An arginine that follows a pair of isoleucines on a β-strand is the landmark of this site, where charged and nonpolar side chains lie close together. The target is CheW, a chemotaxis coupling protein from Bacillota, and the binder is a 66-residue helical miniprotein.

Target: MSENQLVVFRLGGEEYGIDILVVKEIIRYRKTVKLPECPDFVEGIINYRDSIVPILDLNKRFKLGGKETGDSTRVIIVGIGGLNGRQVGFMVDEVEEVLRLDEACIEEPPETVASSMDRQFIRGVGKLEGRLIIILDIEKVLSETEKAHLQEISE

Starting binder: SRMLYIILEIFIMKFDYYYKENKGGEKIDPEVYERLEKIFEKYEDSDDEEELFYEMEKLFYEVVNQ

Here is the predicted structure of the unmutated complex.
């Protein structure tokens, strides 16, 4: 398949995308249980469908200007490490749409983008009708050390 | 709400992908599409995003495991 199916969401006024095949759920933001001594981008944990799911504030993870939580705030629960992998929630400003994007429209991130944002998080940049969509590599949003730490919390 | 339609589109795309990869490019079975629409209608007025997603996910896994 030469097309990518993306869930498009907003962080700090810009558009980001992730592969719909890794999305397990999209829920409204709800108050988390806070954890001491976690990185500042860890919003906390929730109990979701009898599982402990850590929630990451992507505005903080990517060092963007924050937006106050509101009615548009969503948590996108994804599977990291495959279908039966660990569940992690991404707190985002708003879910915008779902779209198909031809692989030919996905380019390497420009050097200026890669310099201003950790390149490891970015799979590519999609160009669509005057829009730039930063496509995330969800397996790399967390380091292996961070994945291991969050796994311990979720057990 | 707008999120209900986004959720519907997620599952239409998930089903399209499944049929393309596993059914030789067949379109979504009309019976499955009808069930998807009925689930959407069930939650359209209540605006219950989480339950809508949950029921559509159940349908998806039911179809995938046949």
């Amino acid at each position: 398949m030469s097309e990518n199916q993306l869930v498009v969401f907003r962080l700090g006024g810009e558009e980001y995308g992730i592969d719909i095949l890794v999305v397990k759920e999209i829920i409204r933001y709800r108050k988390t249980v806070k954890l001491p001594e976690c990185p500042d981008f860890v919003e906390g944990i929730i109990n979701y469908r009898d599982s402990i799911v850590p929630i990451l504030d992507l505005n903080k993870r990517f060092k963007l200007g924050g937006k106050e939580t509101g009615d548009s705030t969503r948590v996108i629960i994804v599977g990291i490490g495959g279908l039966n992998g660990r569940q992690v929630g991404f707190m985002v400003d708003e879910v915008e749409e779902v779209l198909r994007l031809d692989e030919a429209c996905i380019e390497e991130p420009p050097e200026t983008v890669a310099s201003s944002m950790d390149r490891q998080f970015i799979r590519g940049v999609g160009k669509l009708e005057g829009r730039l969509i930063i496509i995330l590599d969800i397996e790399k949003v967390l380091s292996e050390t961070e994945k291991a730490h969050l796994q311990e919390i979720s057990e | 709400s707008r999120m209900l339609y986004i959720i519907l589109e997620i599952f239409i795309m998930k089903f399209d992908y499944y049929y393309k990869e596993n059914k030789g490019g067949e379109k979504i079975d009309p019976e499955v599409y009808e069930r998807l629409e009925k689930i959407f209608e069930k939650y359209e007025d209540s605006d219950d995003e989480e339950e809508l997603f949950y029921e559509m996910e159940k349908l998806f896994y039911e179809v995938v495991n046949q």

All structures and binding outcomes here are computed estimates, and none has been measured.

The binder's first helix runs along target V95 to R100, while its third covers K24 to R28, the landmark arginine. Each candidate is compared with the baseline, the best design so far.

With I6Y+Y54Q, the binder may well bind far less avidly, by prediction. Binder I6 rests on target V95 and E97, and Y54 on target R49, but the candidate has no reliable pose. Tyrosine may crowd the strand, or glutamine may cover the arginine poorly.

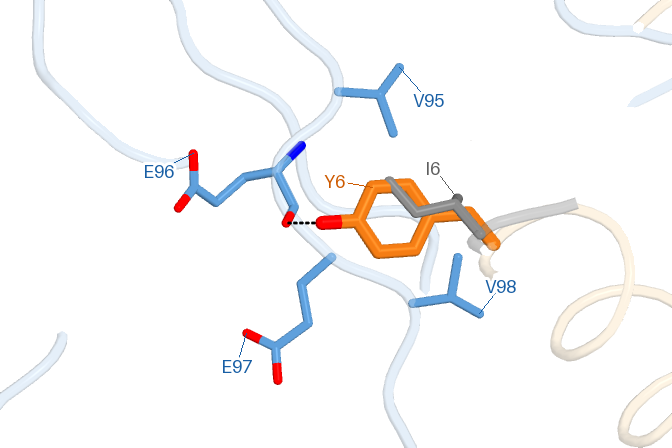
I6Y beside target V95 to V98, with the old side chain gray, the new one orange and target residues blue. Dashes in these pictures mark polar contacts in a single prediction; only those that persist from model to model count as bonds in the text.

Where M13E+F53R is made, predicted affinity falls steeply. Binder M13 lies across target Q5, V98, L99 and R100, and F53 against K24 and E25. The candidate cannot be placed with confidence. Both mutations put charge where nonpolar side chains pack, a plausible cost.

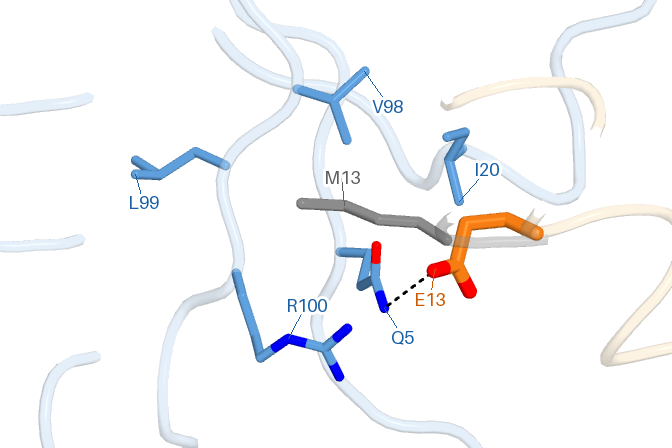
M13E with target Q5, V98, L99 and R100.

The E21W+F53H variant is expected to bind about as well as the baseline, which stays. Binder W21 reaches target M1, where the glutamate had no steady partner. H53 keeps the contact with target E25 and hydrogen-bonds to the K24 backbone. Binder E57 gains a salt bridge to target R49, but E50 leaves target I27, so gains and losses may cancel.

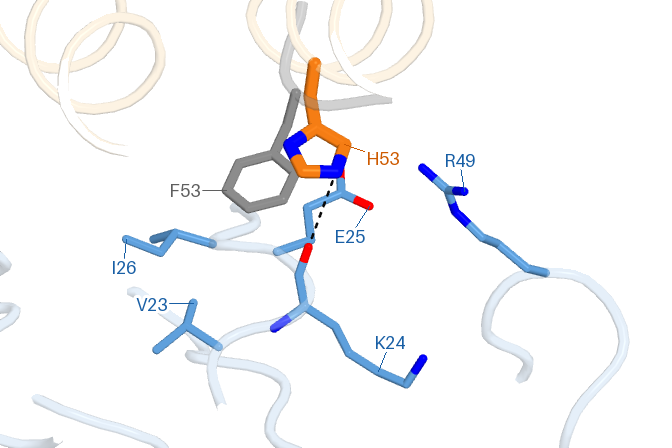
F53H with target K24, E25 and I26.

For M3D+I6H, modelled binding suffers badly. In the baseline, binder M3 touches target I26 and V95, and I6 also meets V95. No dependable pose remains, possibly because polar groups are costly to bury against this greasy patch.

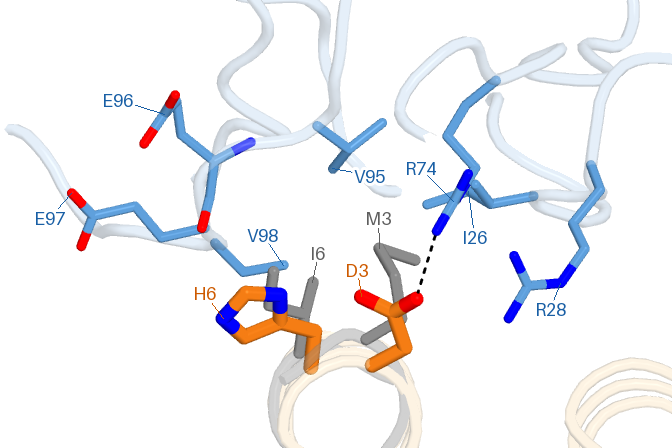
M3D+I6H with target I26, V95 and E97.

With F53L+Y61F, the binder is predicted to hold the target much more weakly. Binder F53 lies on target K24 and E25, while Y61 only grazes L83. The candidate's placement is uncertain, and these contacts do not explain why such mild mutations cost so much.

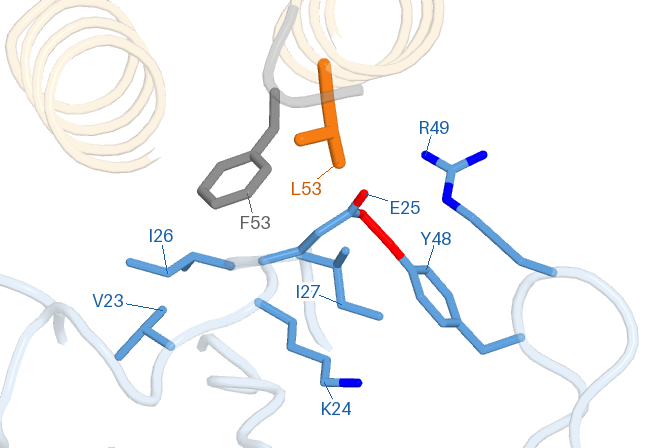
F53L with target K24, E25 and I27.

Where E21K+F53S is made, computed affinity is roughly preserved, and the baseline stands. Binder position 21 has no lasting target contact with either charge. S53 still touches target E25, though no longer K24. Elsewhere, binder K14 gains a hydrogen bond to the target V23 backbone, and D16 loses its salt bridge to R100. An aromatic ring at 53 appears dispensable.

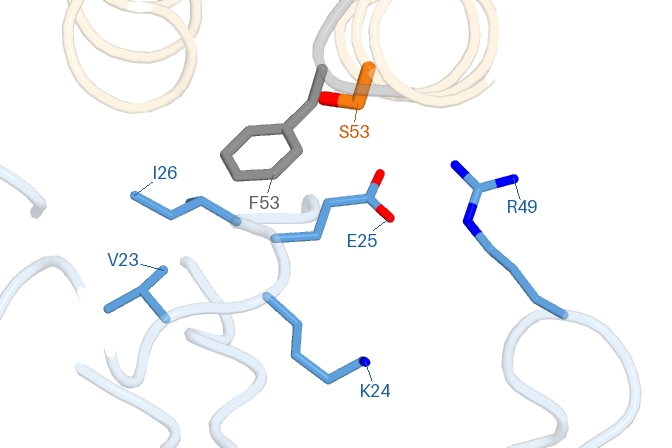
F53S with target K24, E25 and I26.

The I10L+F53S variant is predicted to bind far more avidly than the baseline and replaces it. Binder I10 packed on target V7 and V98, whereas L10 settles against I20 and I26. S53 hydrogen-bonds to the target I26 backbone. Binder K14 bonds to the target V23 backbone, and E51 pairs with target R49. Because F53S was neutral alongside E21K, leucine's different branching may be what helps, but neither mutation is tested alone.

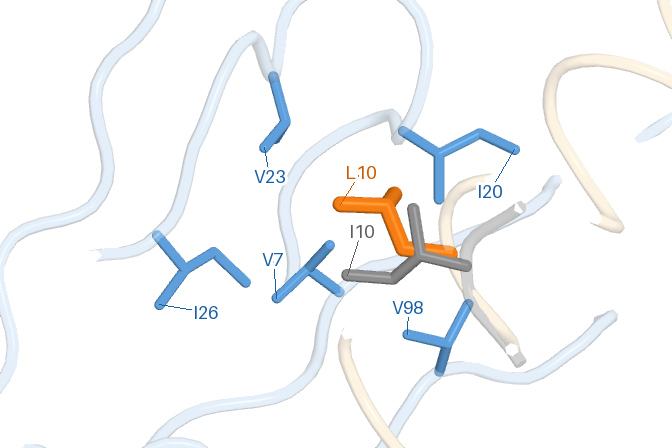
I10L with target V7, I20, I26 and V98.

For E49R+E51S, predicted binding drops sharply. Binder E49 forms salt bridges with target R28 and R74, and E51 with target R49. The candidate removes both acids and yields no trustworthy pose. An arginine facing arginines probably adds repulsion.

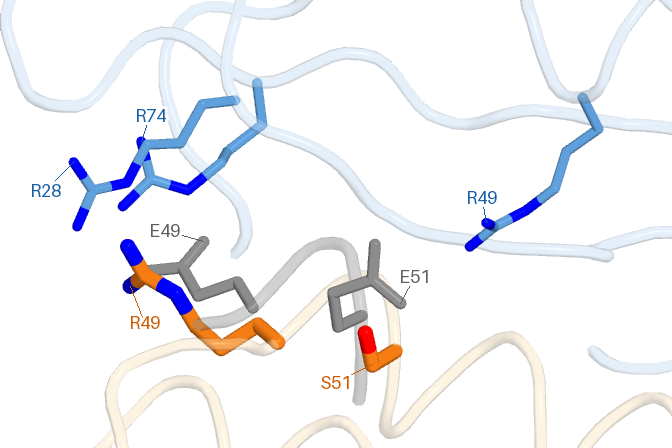
E49R+E51S with target R28, R49 and R74.

With L10T+S46L, the binder is expected to bind less avidly. Binder T10 merely brushes target I20, I26 and their neighbors, suggesting that threonine is too short or too polar to fill leucine's place. Binder position 46 has no steady target contact before or after, though nearby D47 loses its salt bridge to target R28.

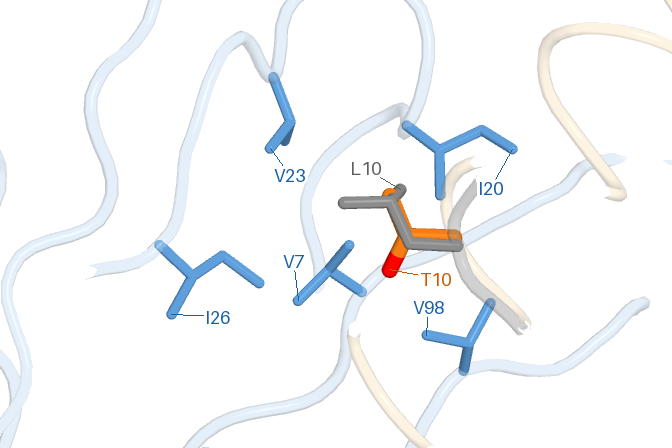
L10T with target V7, I20, V23, I26 and V98.

Where D16E+E49K is made, modelled affinity falls a long way. Binder E16 keeps the salt bridge to target R100. K49, however, finds no stable partner where the glutamate engaged target R28 and R74, and binder D47 also loses its bridge to R28. Positive charge at 49 is again the likelier problem.

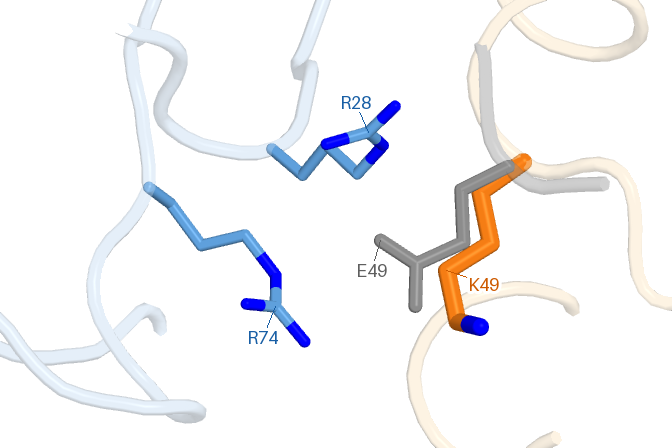
E49K with target R28 and R74.

The I6M+F11K variant is predicted to bind much less avidly than the baseline. At binder position 6, contact shifts from target E97 to V95. Binder F11 hardly reached target K24, whereas K11 bonds to its backbone and pairs with E25. Meanwhile binder M3 leaves target V95 for I26 to R28, and D16 loses R100. The new polar contacts may come at the price of a displaced first helix.

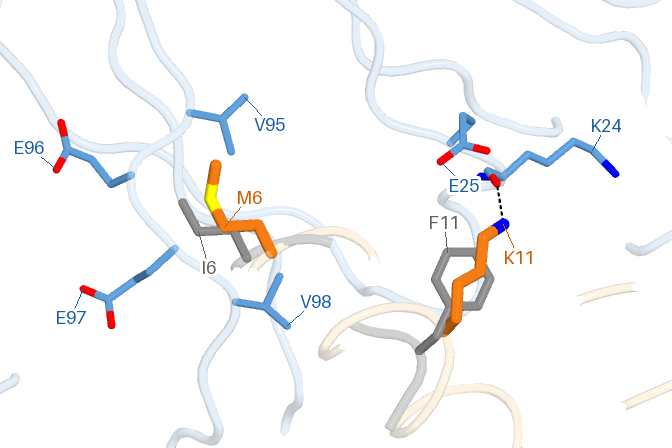
I6M+F11K with target K24, E25, V95 and E97.

For Y17F+E57V, computed binding suffers heavily. Binder F17 sits on target L21 as the tyrosine did. V57 retains target E25 but loses K24, and binder E50 comes away from target I27 and Y48. Valine, a poor helix former, may unsettle the third helix, although the missing tyrosine hydroxyl could also matter.

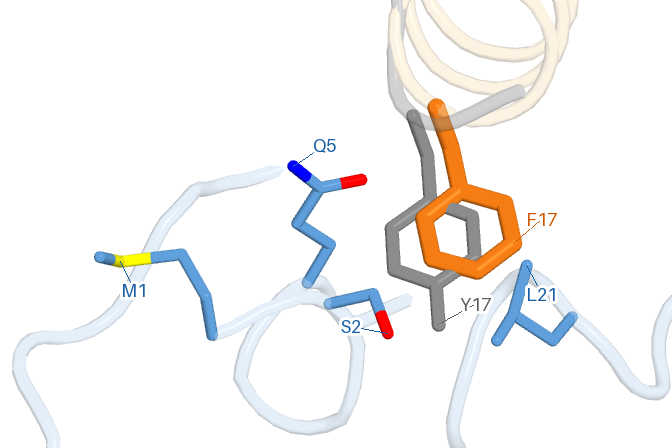
Y17F with target Q5 and L21.

With I7M+F11L, the binder is expected to bind far more weakly. Binder I7 and F11 only skim target I26 and K24, respectively, yet the candidate has no convincing pose. Such light contacts leave the size of the loss unexplained.

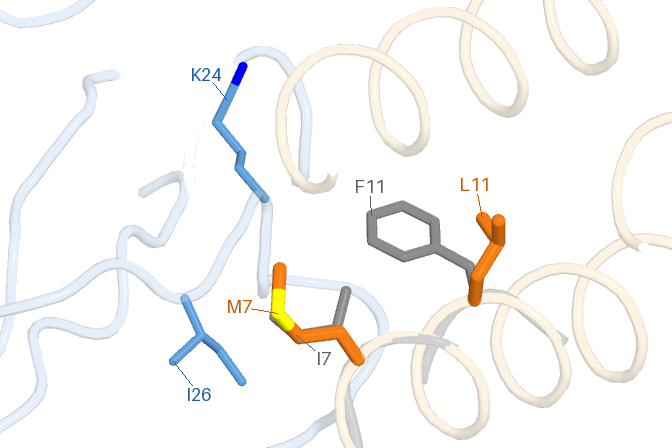
I7M+F11L with target K24 and I26.

Where K14M+E57N is made, predicted affinity declines. Binder M14 still packs on target I20 but lacks the amine with which lysine bonds to the V23 backbone. N57 stays on target E25 and hydrogen-bonds to the K24 backbone, so the lost lysine bond is the more apparent cost.

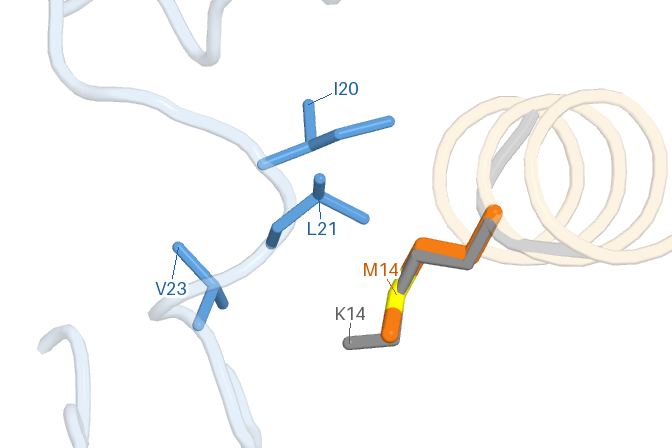
K14M with target I20, L21 and V23.

The I6R+E50F variant is modelled as binding far less avidly than the baseline. Binder I6 touches target E97, while E50 lies on I27 and Y48 and forms salt bridges with target R30 and R49. The candidate cannot be positioned reliably. Phenylalanine cannot make those bridges, and arginine may fit poorly at 6 despite the acid nearby.

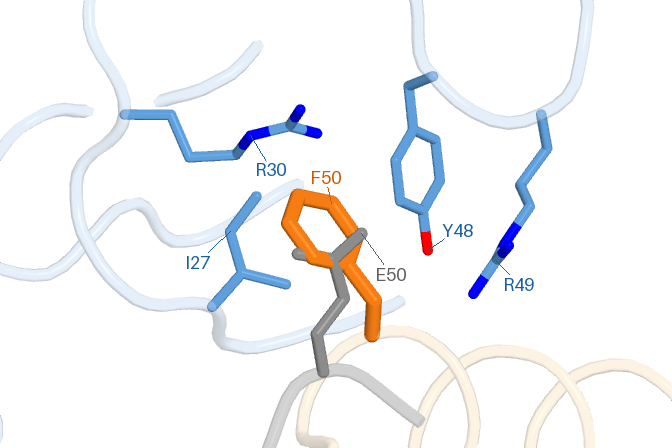
E50F with target I27, R30, Y48 and R49.

For E49F+E57N, predicted binding improves, and the candidate becomes the baseline. Binder F49 gives up the salt bridges to target R28 and R74 but packs against both, and against I26 and I27. An aromatic face can lie along arginine side chains without the repulsion expected of lysine or arginine. N57 touches target K24 and E25, as the glutamate did. Binder M3 and I7 now pack on target I26, while L10 leaves it and E50 loses Y48 and R49. Since E57N also appears in a weaker candidate, F49 is the likelier contributor, though this is not isolated.

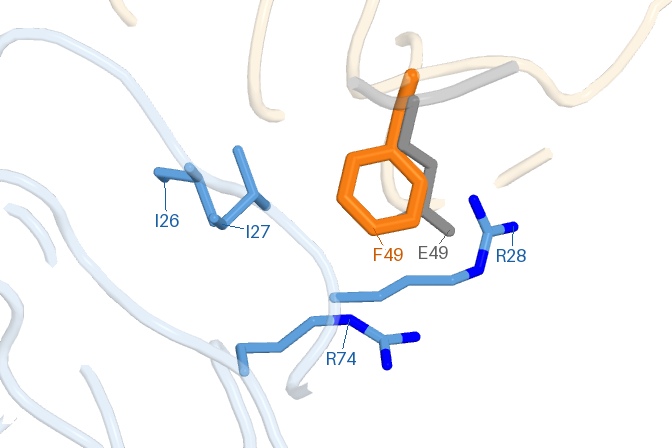
E49F with target I26, I27, R28 and R74.

The best design overall carries I10L+E49F+F53S+E57N. It has a confidently modelled interface and is predicted to bind far better than the start.

Final binder: SRMLYIILELFIMKFDYYYKENKGGEKIDPEVYERLEKIFEKYEDSDDFEELSYEMNKLFYEVVNQ

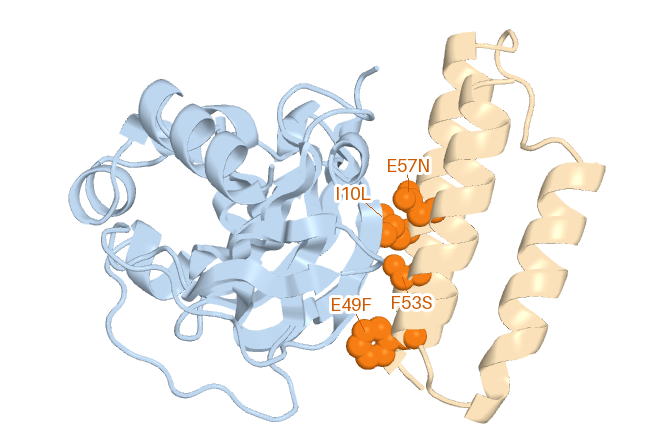
The final complex, with the target pale blue, the binder pale orange and side chains that differ from the start as orange spheres.

The predictions favor a nonpolar face on the binder's first helix: M3, I6 and I7 over target I26 and V95, leucine at 10 against I20, M13 across V98 and L99, and Y17 on L21. Polar anchors accompany it, with binder R2 at target E94 and the V95 and E96 backbone, K14 at the I20 and V23 backbone, and D16 at R100.

On the third helix, they favor an aromatic ring at 49 against target R28 and R74, acids at 50 and 51 for target R30 and R49, and Y54 on target E25 and R49. Small polar residues at 53 and 57 suit the strand from target K24 to I26.

They disfavor positive charge at binder 49, acids at 3 or 13, threonine at 10, and the replacements tried for I6, F11 and K14. Because every mutation comes paired with another, these single-position preferences remain inferences.